# Computed substitutions in a minibinder against a bacterial PIG-L family deacetylase

The target was a bacterial PIG-L family deacetylase, possibly one domain of a longer protein.

Target sequence: MVISNKNILVIIAHPDDETIGCGGLLSKAAAQNAHCKVLLPLQRGDKRGIANWERLIAQLRSACDILGAELIISEQMVPDITAELYVHQLYGLINSYVDWAEIILTHWHGDSHQAHRAISRAVELATRPFRTHKTVLFFEIATSTDQAFTNTFSPNCFVELSPLDVENKKRAMLQYDTEMDAGRTPANLENQLRLRGAQSGQDFAEAYVIARHFF

Starting minibinder: NRAEEIRAEIARLSREFYATFRRLIEVAMNAGDDDEEADREIAALQRLLHALARRIQELEEELERQ

This is the structural model for those sequences.
């Protein structure tokens, strides 16, 4: 699987998912002249999330700049609250960007968070092989993907990261003022990358599950 | 014909869905911390978004049967 010069689309449910899930790959891909886009089709639908939205978007933009990715925010958006009810709307919002992409990165379909599963389902519908042939990888979100009782994320794809890629992922995470979960601190994101590196015979790796690939 | 009627209704409900979400955003952005009236309106708009999405889904399923 080659990422250099590819059109790469990341579809996320919330600001910071692009960094936690695939920040290392995005840094690596940008260094190899890939065209990376991060698509956010959901907006916070709760009172507090709506009030903080402009700040969150500014942080997301700064993170994407560090990772070398273009941020795409849909003109029309779907609320993240009960996003599983809006899969048809989500499909409509992402479909034209899927056509542009060669490689699509999105949430693990068995994630504990309903919004992550909704995004994954919309991607599944948009990438059915009778419609198009796209490479699709699932990323993991620390403190969400690993919280499901079932449907364990069992990686079969490891993206080797340079020390610079690890540093860029950590710098991107620092753009967010999300301090709550120890599993999401820059230090613990690096720990996860080191663990996945050890599992794959490398110093650092970012882990994925290949959902679709066509030779 | 029936398929054209269904597509027109889906389009109408979709415009309502996005208008409803824009209204929800407006109410939430203008609300105070202890604004019970705003909180009630937010909840009502959230319920309406759910109902609109469900109706659109039902019509899309009917359209596939045409």
């Amino acid at each position: 699987m080659v990422i250099s010069n590819k059109n790469i689309l990341v579809i996320i449910a919330h600001p910071d998912d692009e960094t936690i899930g695939c920040g290392g790959l995005l840094s690596k891909a940008a260094a190899q002249n890939a065209h990376c886009k991060v698509l956010l089709p959901l907006q916070r639908g709760d009172k507090r999330g709506i009030a903080n939205w402009e700040r969150l978007i500014a942080q997301l933009r700064s993170a994407c700049d560090i990772l070398g990715a273009e941020l795409i925010i849909s003109e029309q958006m779907v609320p993240d609250i009960t996003a599983e009810l809006y899969v048809h709307q989500l499909y409509g919002l992402i479909n034209s960007y899927v056509d542009w992409a060669e490689i699509i990165l999105t949430h693990w379909h068995g994630d504990s968070h309903q919004a992550h599963r909704a995004i994954s389902r919309a991607v599944e519908l948009a990438t059915r092989p009778f419609r198009t042939h796209k490479t699709v990888l699932f990323f993991e979100i620390a403190t969400s993907t690993d919280q499901a009782f079932t449907n364990t994320f069992s990686p079969n794809c490891f993206v080797e990261l340079s020390p610079l890629d690890v540093e860029n992922k950590k710098r991107a995470m620092l753009q967010y003022d999300t301090e709550m979960d120890a599993g999401r601190t820059p230090a613990n994101l690096e720990n996860q990358l080191r663990l996945r590196g050890a599992q794959s015979g490398q110093d650092f790796a970012e882990a994925y599950v290949i959902a679709r690939h066509f030779f | 014909n029936r398929a054209e009627e269904i597509r027109a209704e889906i389009a109408r409900l979709s415009r309502e869905f996005y208008a409803t979400f824009r209204r929800l955003i407006e109410v939430a952005m203008n609300a105070g911390d202890d604004d019970e009236e705003a909180d009630r309106e937010i909840a009502a708009l959230q319920r309406l978004l759910h109902a609109l999405a469900r109706r659109i889904q039902e019509l899309e399923e009917e359209l596939e049967r045409q």

All structures here were computed, and each change in binding was inferred from how well a structure prediction model rated that variant's interface; nothing was measured.

## Helix 1 at I50, helix 2 at Y86

The first candidate combined two substitutions, M29→A in helix 1 and A53→V in helix 2 of the binder. Together they were predicted to weaken binding, so the starting design remained the working design. M29 had only grazed target I50, and A29 did no more. A53 had rested against target Y86; V53 reached both L85 and Y86, and the binder's Q57 gained a hydrogen bond to the backbone of L85. Against that, the binder's I42 lost its packing on target K47. These mixed contacts do not settle the cause, and the two substitutions were not separated.

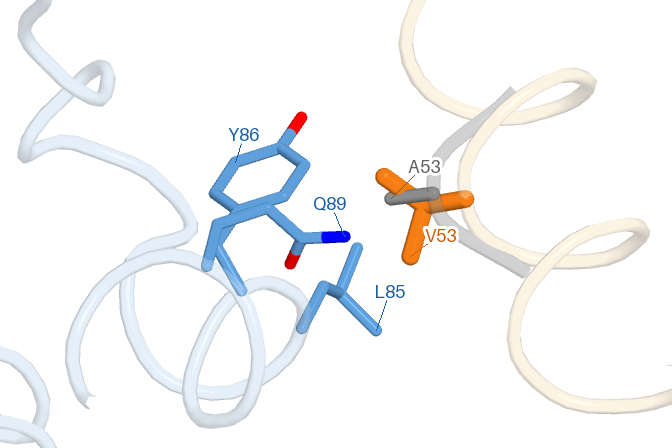
Close-up of A53→V with target L85, Y86 and Q89, showing the old side chain in gray, the new one in orange and the target residues in blue. In every panel, a dashed line is a polar contact in that particular model; a bond that most other predictions lack is treated as absent in the text.

## Position 21 and the M77–P79 loop

The next candidate changed one helix 1 residue, F21→Q. After this substitution, the binder was predicted to bind more loosely than the working design, which was kept. F21 had packed on target Q43, M77, V78 and P79, whereas Q21 kept only P79. A plausible reason is that a polar amide replaced a large aromatic ring on a largely nonpolar surface.

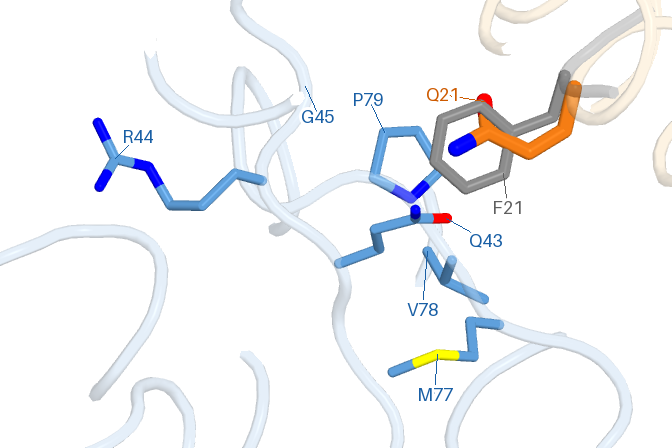
Close-up of F21→Q with target Q43, R44, G45, M77, V78 and P79.

What was modeled next was F21→E, and it appeared to impair binding to the target severely. The working design stayed unchanged. The phenylalanine's contacts were those just described, but the glutamate variant was not placed reliably against the target, so no new contacts can be read. The predicted loss probably reflects a negative charge taking the place of an aromatic ring beside nonpolar M77, V78 and P79.

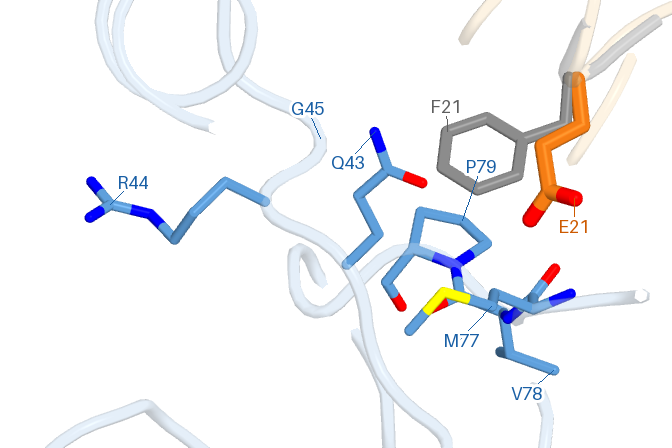
Close-up of F21→E, laid onto the earlier design's pose, with target Q43, R44, G45, M77, V78 and P79.

## Helix 1 from K47 to Y86

A28→I, in helix 1, was paired with Q57→E, in helix 2. The pair appeared detrimental to binding in the prediction and was not carried forward. A28 had packed on target I50, and the larger I28 touched both K47 and I50. Q57 had packed on target H88, but E57 held no steady contact. Three other links to target K47 also vanished: the backbone hydrogen bond from the binder's G32, the salt bridge from D39 and the packing of I42. The bulkier isoleucine may have disturbed them, though the pairing leaves its share uncertain.

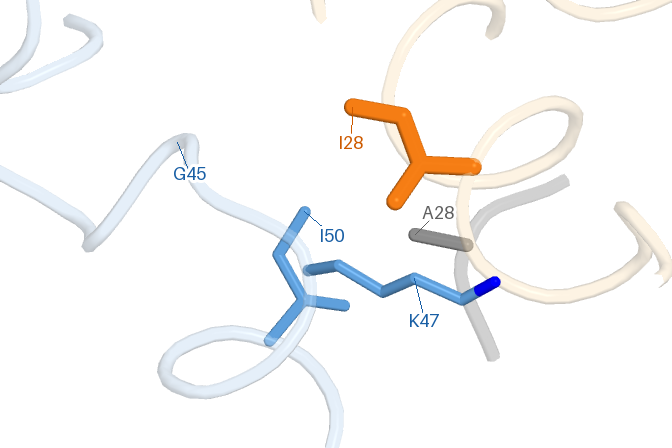
Close-up of A28→I with target G45, K47 and I50.

The following candidate altered two helix 1 positions at once, F17→Y and F21→K. This pair was predicted to weaken binding greatly, and the working design was retained. F17 had packed on target P79 and Y86, while F21 had covered Q43, M77, V78 and P79. Neither new side chain had a dependable modeled position. A charged lysine in place of F21's ring is a likely contributor, but the tyrosine's effect cannot be separated from it.

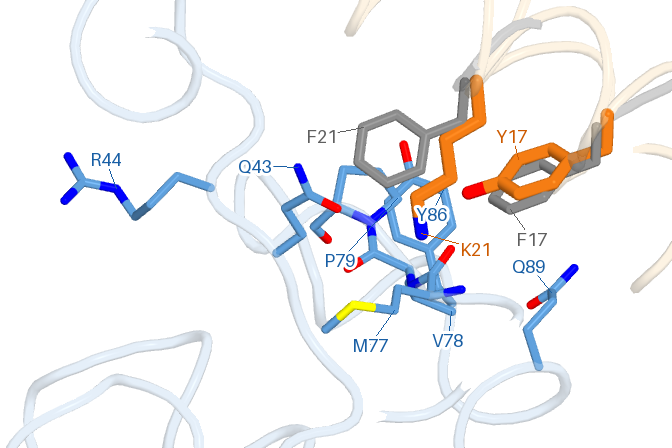
Close-up of F21→K and F17→Y, laid onto the earlier design's pose, with target Q43, R44, M77, V78, P79, Y86 and Q89.

A28→D was then tested alone. With it, the binder was predicted to bind far more loosely, and the substitution was dropped. D28 touched target K47 as well as I50, and the binder's Y18 added a contact with M77. Yet G32's backbone hydrogen bond, D39's salt bridge and I42's packing, all on K47, were lost. An acidic residue near a lysine might look favorable, but no salt bridge from D28 was modeled. Its charge probably sat poorly against nonpolar I50.

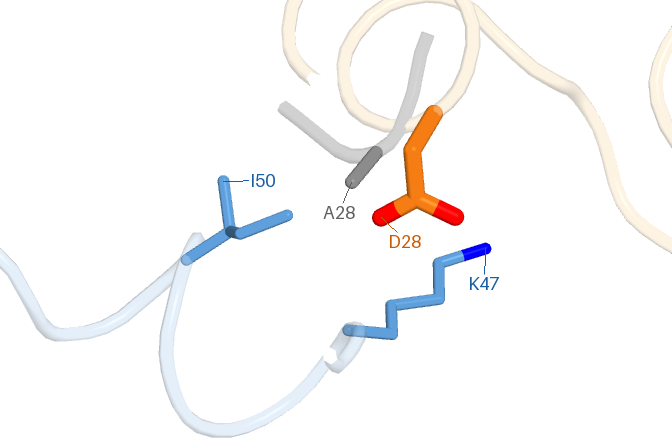
Close-up of A28→D with target K47 and I50.

## Helix 2 at Y86, helix 1 at Q76

What was modeled in the next candidate was A53→K, in helix 2, and it appeared to impair binding to the target strongly. The working design kept its alanine. That small side chain had packed on target Y86, but the lysine variant gave no trustworthy placement at the interface. The likely problem is a long, charged side chain where a small, nonpolar one had fitted against an aromatic residue.

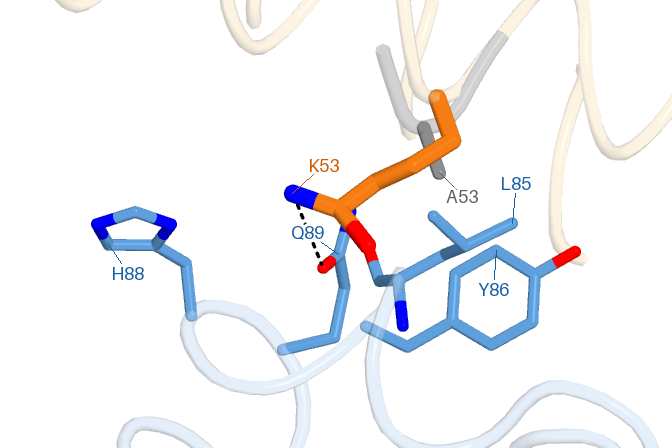
Close-up of A53→K with target L85, Y86, H88 and Q89.

Y18→F, in helix 1, appeared beneficial to binding in the prediction, and it became part of the working design. Y18 had packed only on target Q76; F18 reached Q76, M77 and L93. Nearby, the binder's F21 added a contact with G45, and H50 both packed on and hydrogen-bonded to Y86. The binder's Q46 lost its hydrogen bond to the backbone of G45. Removing the tyrosine's hydroxyl probably suited the nonpolar surroundings offered by M77 and L93.

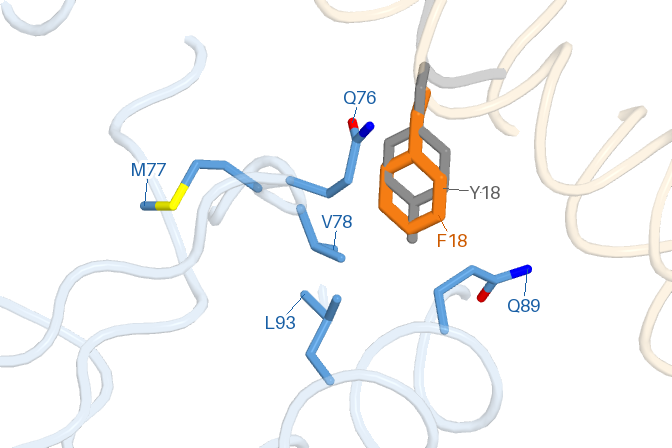
Close-up of Y18→F with target Q76, M77, V78, Q89 and L93.

## Position 29 beside I50

Two helix 1 substitutions came next, E16→Q and M29→R. Together they were predicted to weaken binding relative to the F18 design, which was kept. Neither E16 nor Q16 held a steady target contact. M29 had only brushed target I50; R29 brushed Q43 and I50. The binder's A28 gained packing on K47, but its R22 lost a hydrogen bond to Q76. Replacing a nonpolar side chain with a charged one beside I50 may have contributed.

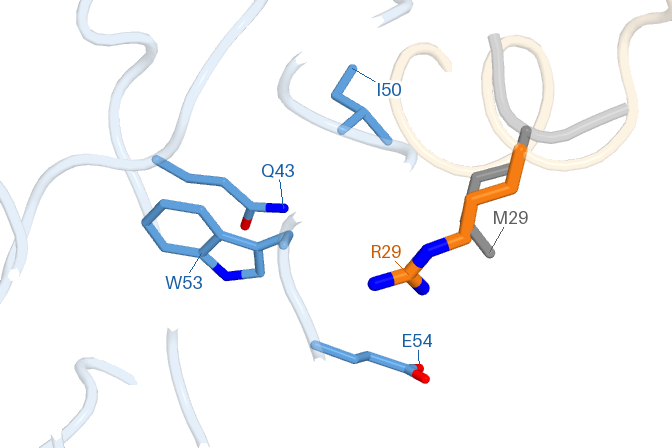
Close-up of M29→R with target Q43, I50, W53 and E54.

M29→R was also modeled by itself. After this single substitution, the binder was expected to bind more loosely, and methionine was retained in the working design. R29 made only a slight contact with target I50, as M29 had. Again the binder's A28 gained packing on K47 and R22 lost its hydrogen bond to Q76. Arginine alone was therefore enough for a predicted loss, consistent with a poor match between its charge and I50. The separate effect of E16→Q remained unknown.

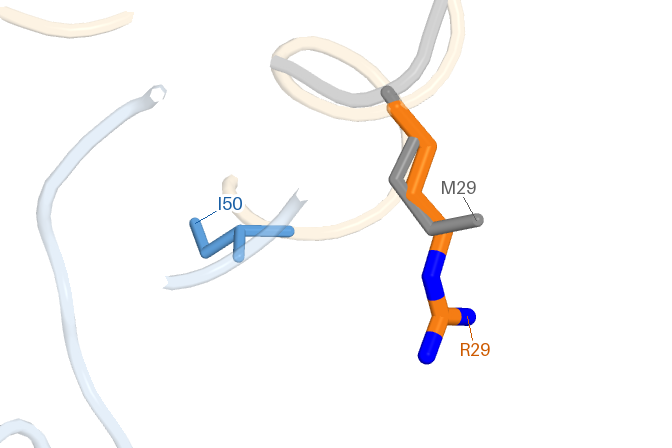
Close-up of M29→R, modeled alone, with target I50.

## Position 21 among its neighbors

What was modeled here was F21→M, and it appeared to impair binding to the target severely, leaving the working design unchanged. F21 now packed on target Q43, G45, M77, V78 and P79, while M21 held only P79. The binder's F18 also lost M77, and R22 lost its hydrogen bond to Q76. Methionine is nonpolar, so greasiness alone was evidently not enough; the missing aromatic ring is the likelier explanation.

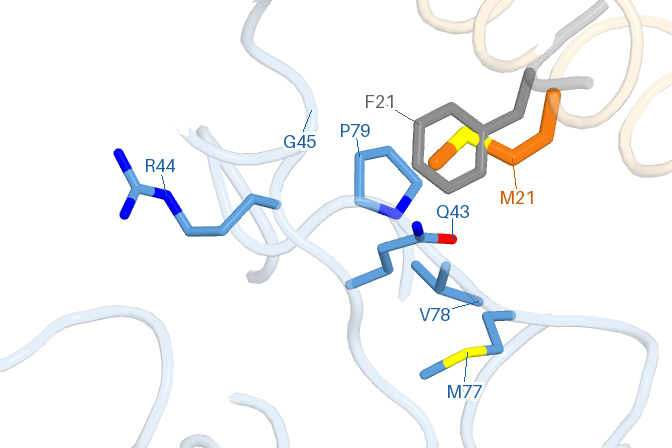
Close-up of F21→M with target Q43, R44, G45, M77, V78 and P79.

## Helix 2 at K47, P79 and Y86

D39→Q and L49→M, both in helix 2, formed one candidate. The pair appeared detrimental to binding in the prediction and was set aside. D39 had formed a salt bridge with target K47, while Q39 held no steady contact. The binder's D33 took up a salt bridge with K47, and A31 gave it a backbone hydrogen bond. L49 had lightly touched P79 and Y86; M49 packed on P79, but F17 lost its packing there. Loss of D39's negative charge opposite a lysine may have mattered, though L49→M could also have contributed.

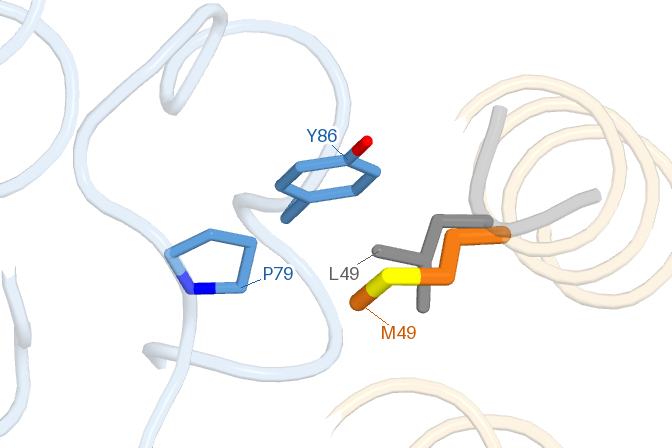
Close-up of L49→M with target P79 and Y86.

The next candidate joined F17→D in helix 1 to L49→I in helix 2. The pair was predicted to have almost no effect on binding, and it was not carried forward. F17 had packed on target P79, Y86 and Q89; D17 kept only Y86, which it packed against and hydrogen-bonded. I49 remained a light contact, now touching T82 as well as P79 and Y86. The binder's F18 lost its packing on Q76, M77 and L93. Meanwhile, L24 gained I50, and Q46 gained packing on I81 and a hydrogen bond to the backbone of G45. Gains and losses may have offset each other, but the contacts do not prove it.

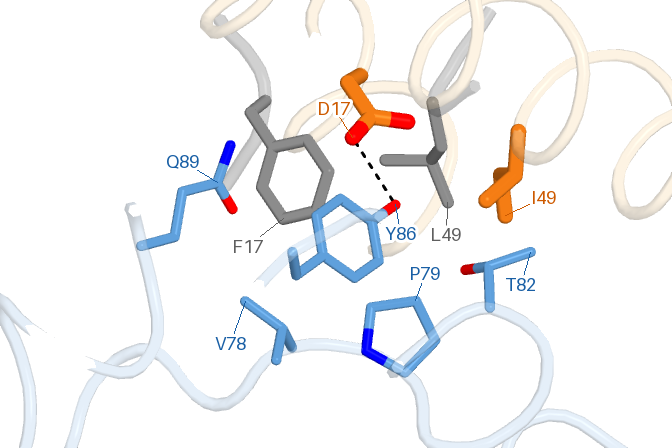
Close-up of F17→D and L49→I with target V78, P79, T82, Y86 and Q89.

## Helix 1 at P79 and at I50

F21→I was modeled alone. With it, the binder was predicted to bind much more loosely, so F21 stayed in the working design. I21 kept target P79 but lost Q43, G45, M77 and V78. The binder's F17 lost P79, F18 lost M77, and R22 lost its hydrogen bond to Q76. New packing of A28 on K47 and L49 on Y86 did not bring a predicted benefit. As with methionine, a nonpolar side chain without an aromatic ring seemed a poor substitute.

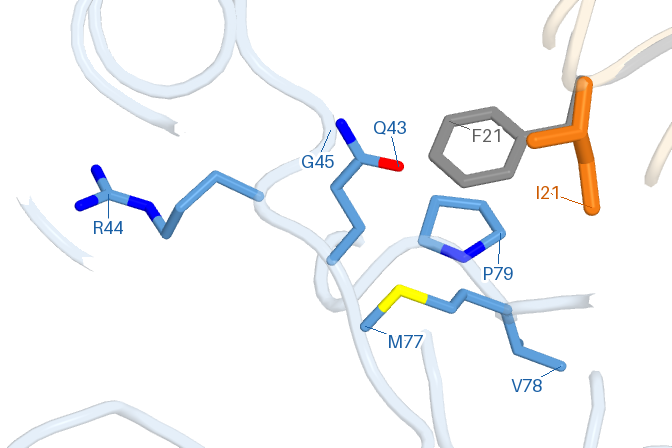
Close-up of F21→I with target Q43, R44, G45, M77, V78 and P79.

What was modeled next was A28→V in helix 1 with E60→K near the end of helix 2, and the pair appeared to enhance binding to the target. Both substitutions entered the working design. A28 had packed on target I50, while V28 covered K47, I50 and A51. Both E60 and K60 packed on H88. The binder's F17 exchanged Q89 for T82, and F18 exchanged M77 and L93 for V78 and Y86. Valine's modestly larger nonpolar surface plausibly helped, but the lysine's share is unknown.

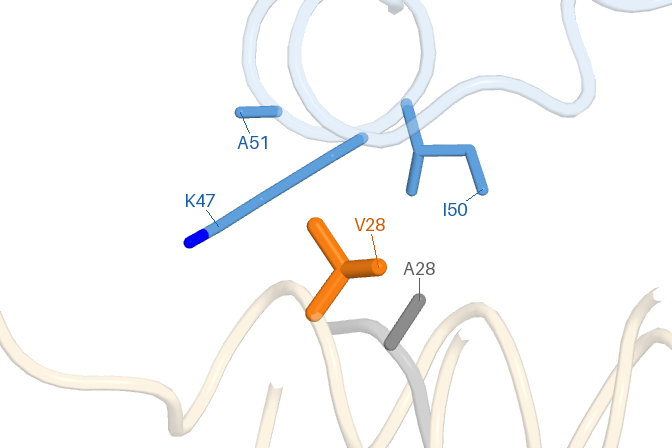
Close-up of A28→V with target K47, I50 and A51.

## The complete interface

The best design overall carried Y18→F, A28→V and E60→K, and was predicted to bind far better than the starting design.

Final minibinder: NRAEEIRAEIARLSREFFATFRRLIEVVMNAGDDDEEADREIAALQRLLHALARRIQELKEELERQ

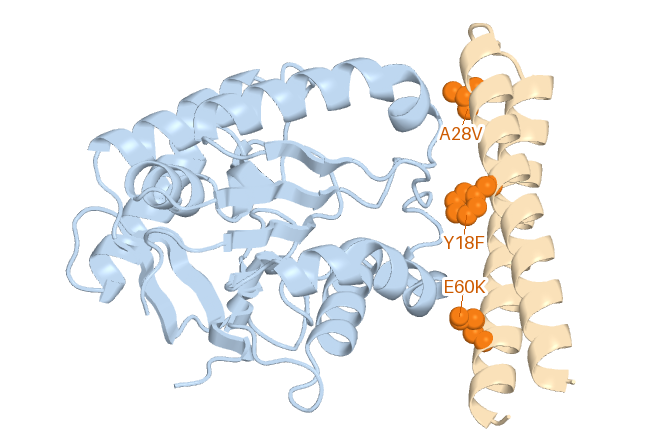
The whole final complex, with the target in pale blue, the binder in pale orange and the side chains that differ from the start as orange spheres.

## What this target wants from a binder

The predictions favor an aromatic, nonpolar stretch on helix 1. Position 21 gave the clearest lesson: keep phenylalanine. Glutamine, glutamate, methionine and isoleucine were each predicted to weaken binding when tested alone, as was lysine alongside F17→Y. At position 18, phenylalanine was favored over tyrosine. F17 packs on target P79, T82 and Y86 in the final model, but its necessity is unproven, since F17→D with L49→I changed the prediction little.

Near target K47 and I50, position 28 appears to want a modest nonpolar side chain. Valine is promising, although it arrived with E60→K; aspartate is best avoided, and isoleucine remains unresolved because it was paired with Q57→E. Position 29 favors methionine over arginine, while alanine was tested only in a pair.

On helix 2, position 53 favors a small side chain and disfavors lysine; valine's effect was not isolated. An acidic residue at position 39 suits K47, though the evidence against glutamine is shared with L49→M. K60 is compatible with H88, but its own benefit is unknown. Q46 and H50 add polar contacts near G45 and I81 that were never tested by substitution.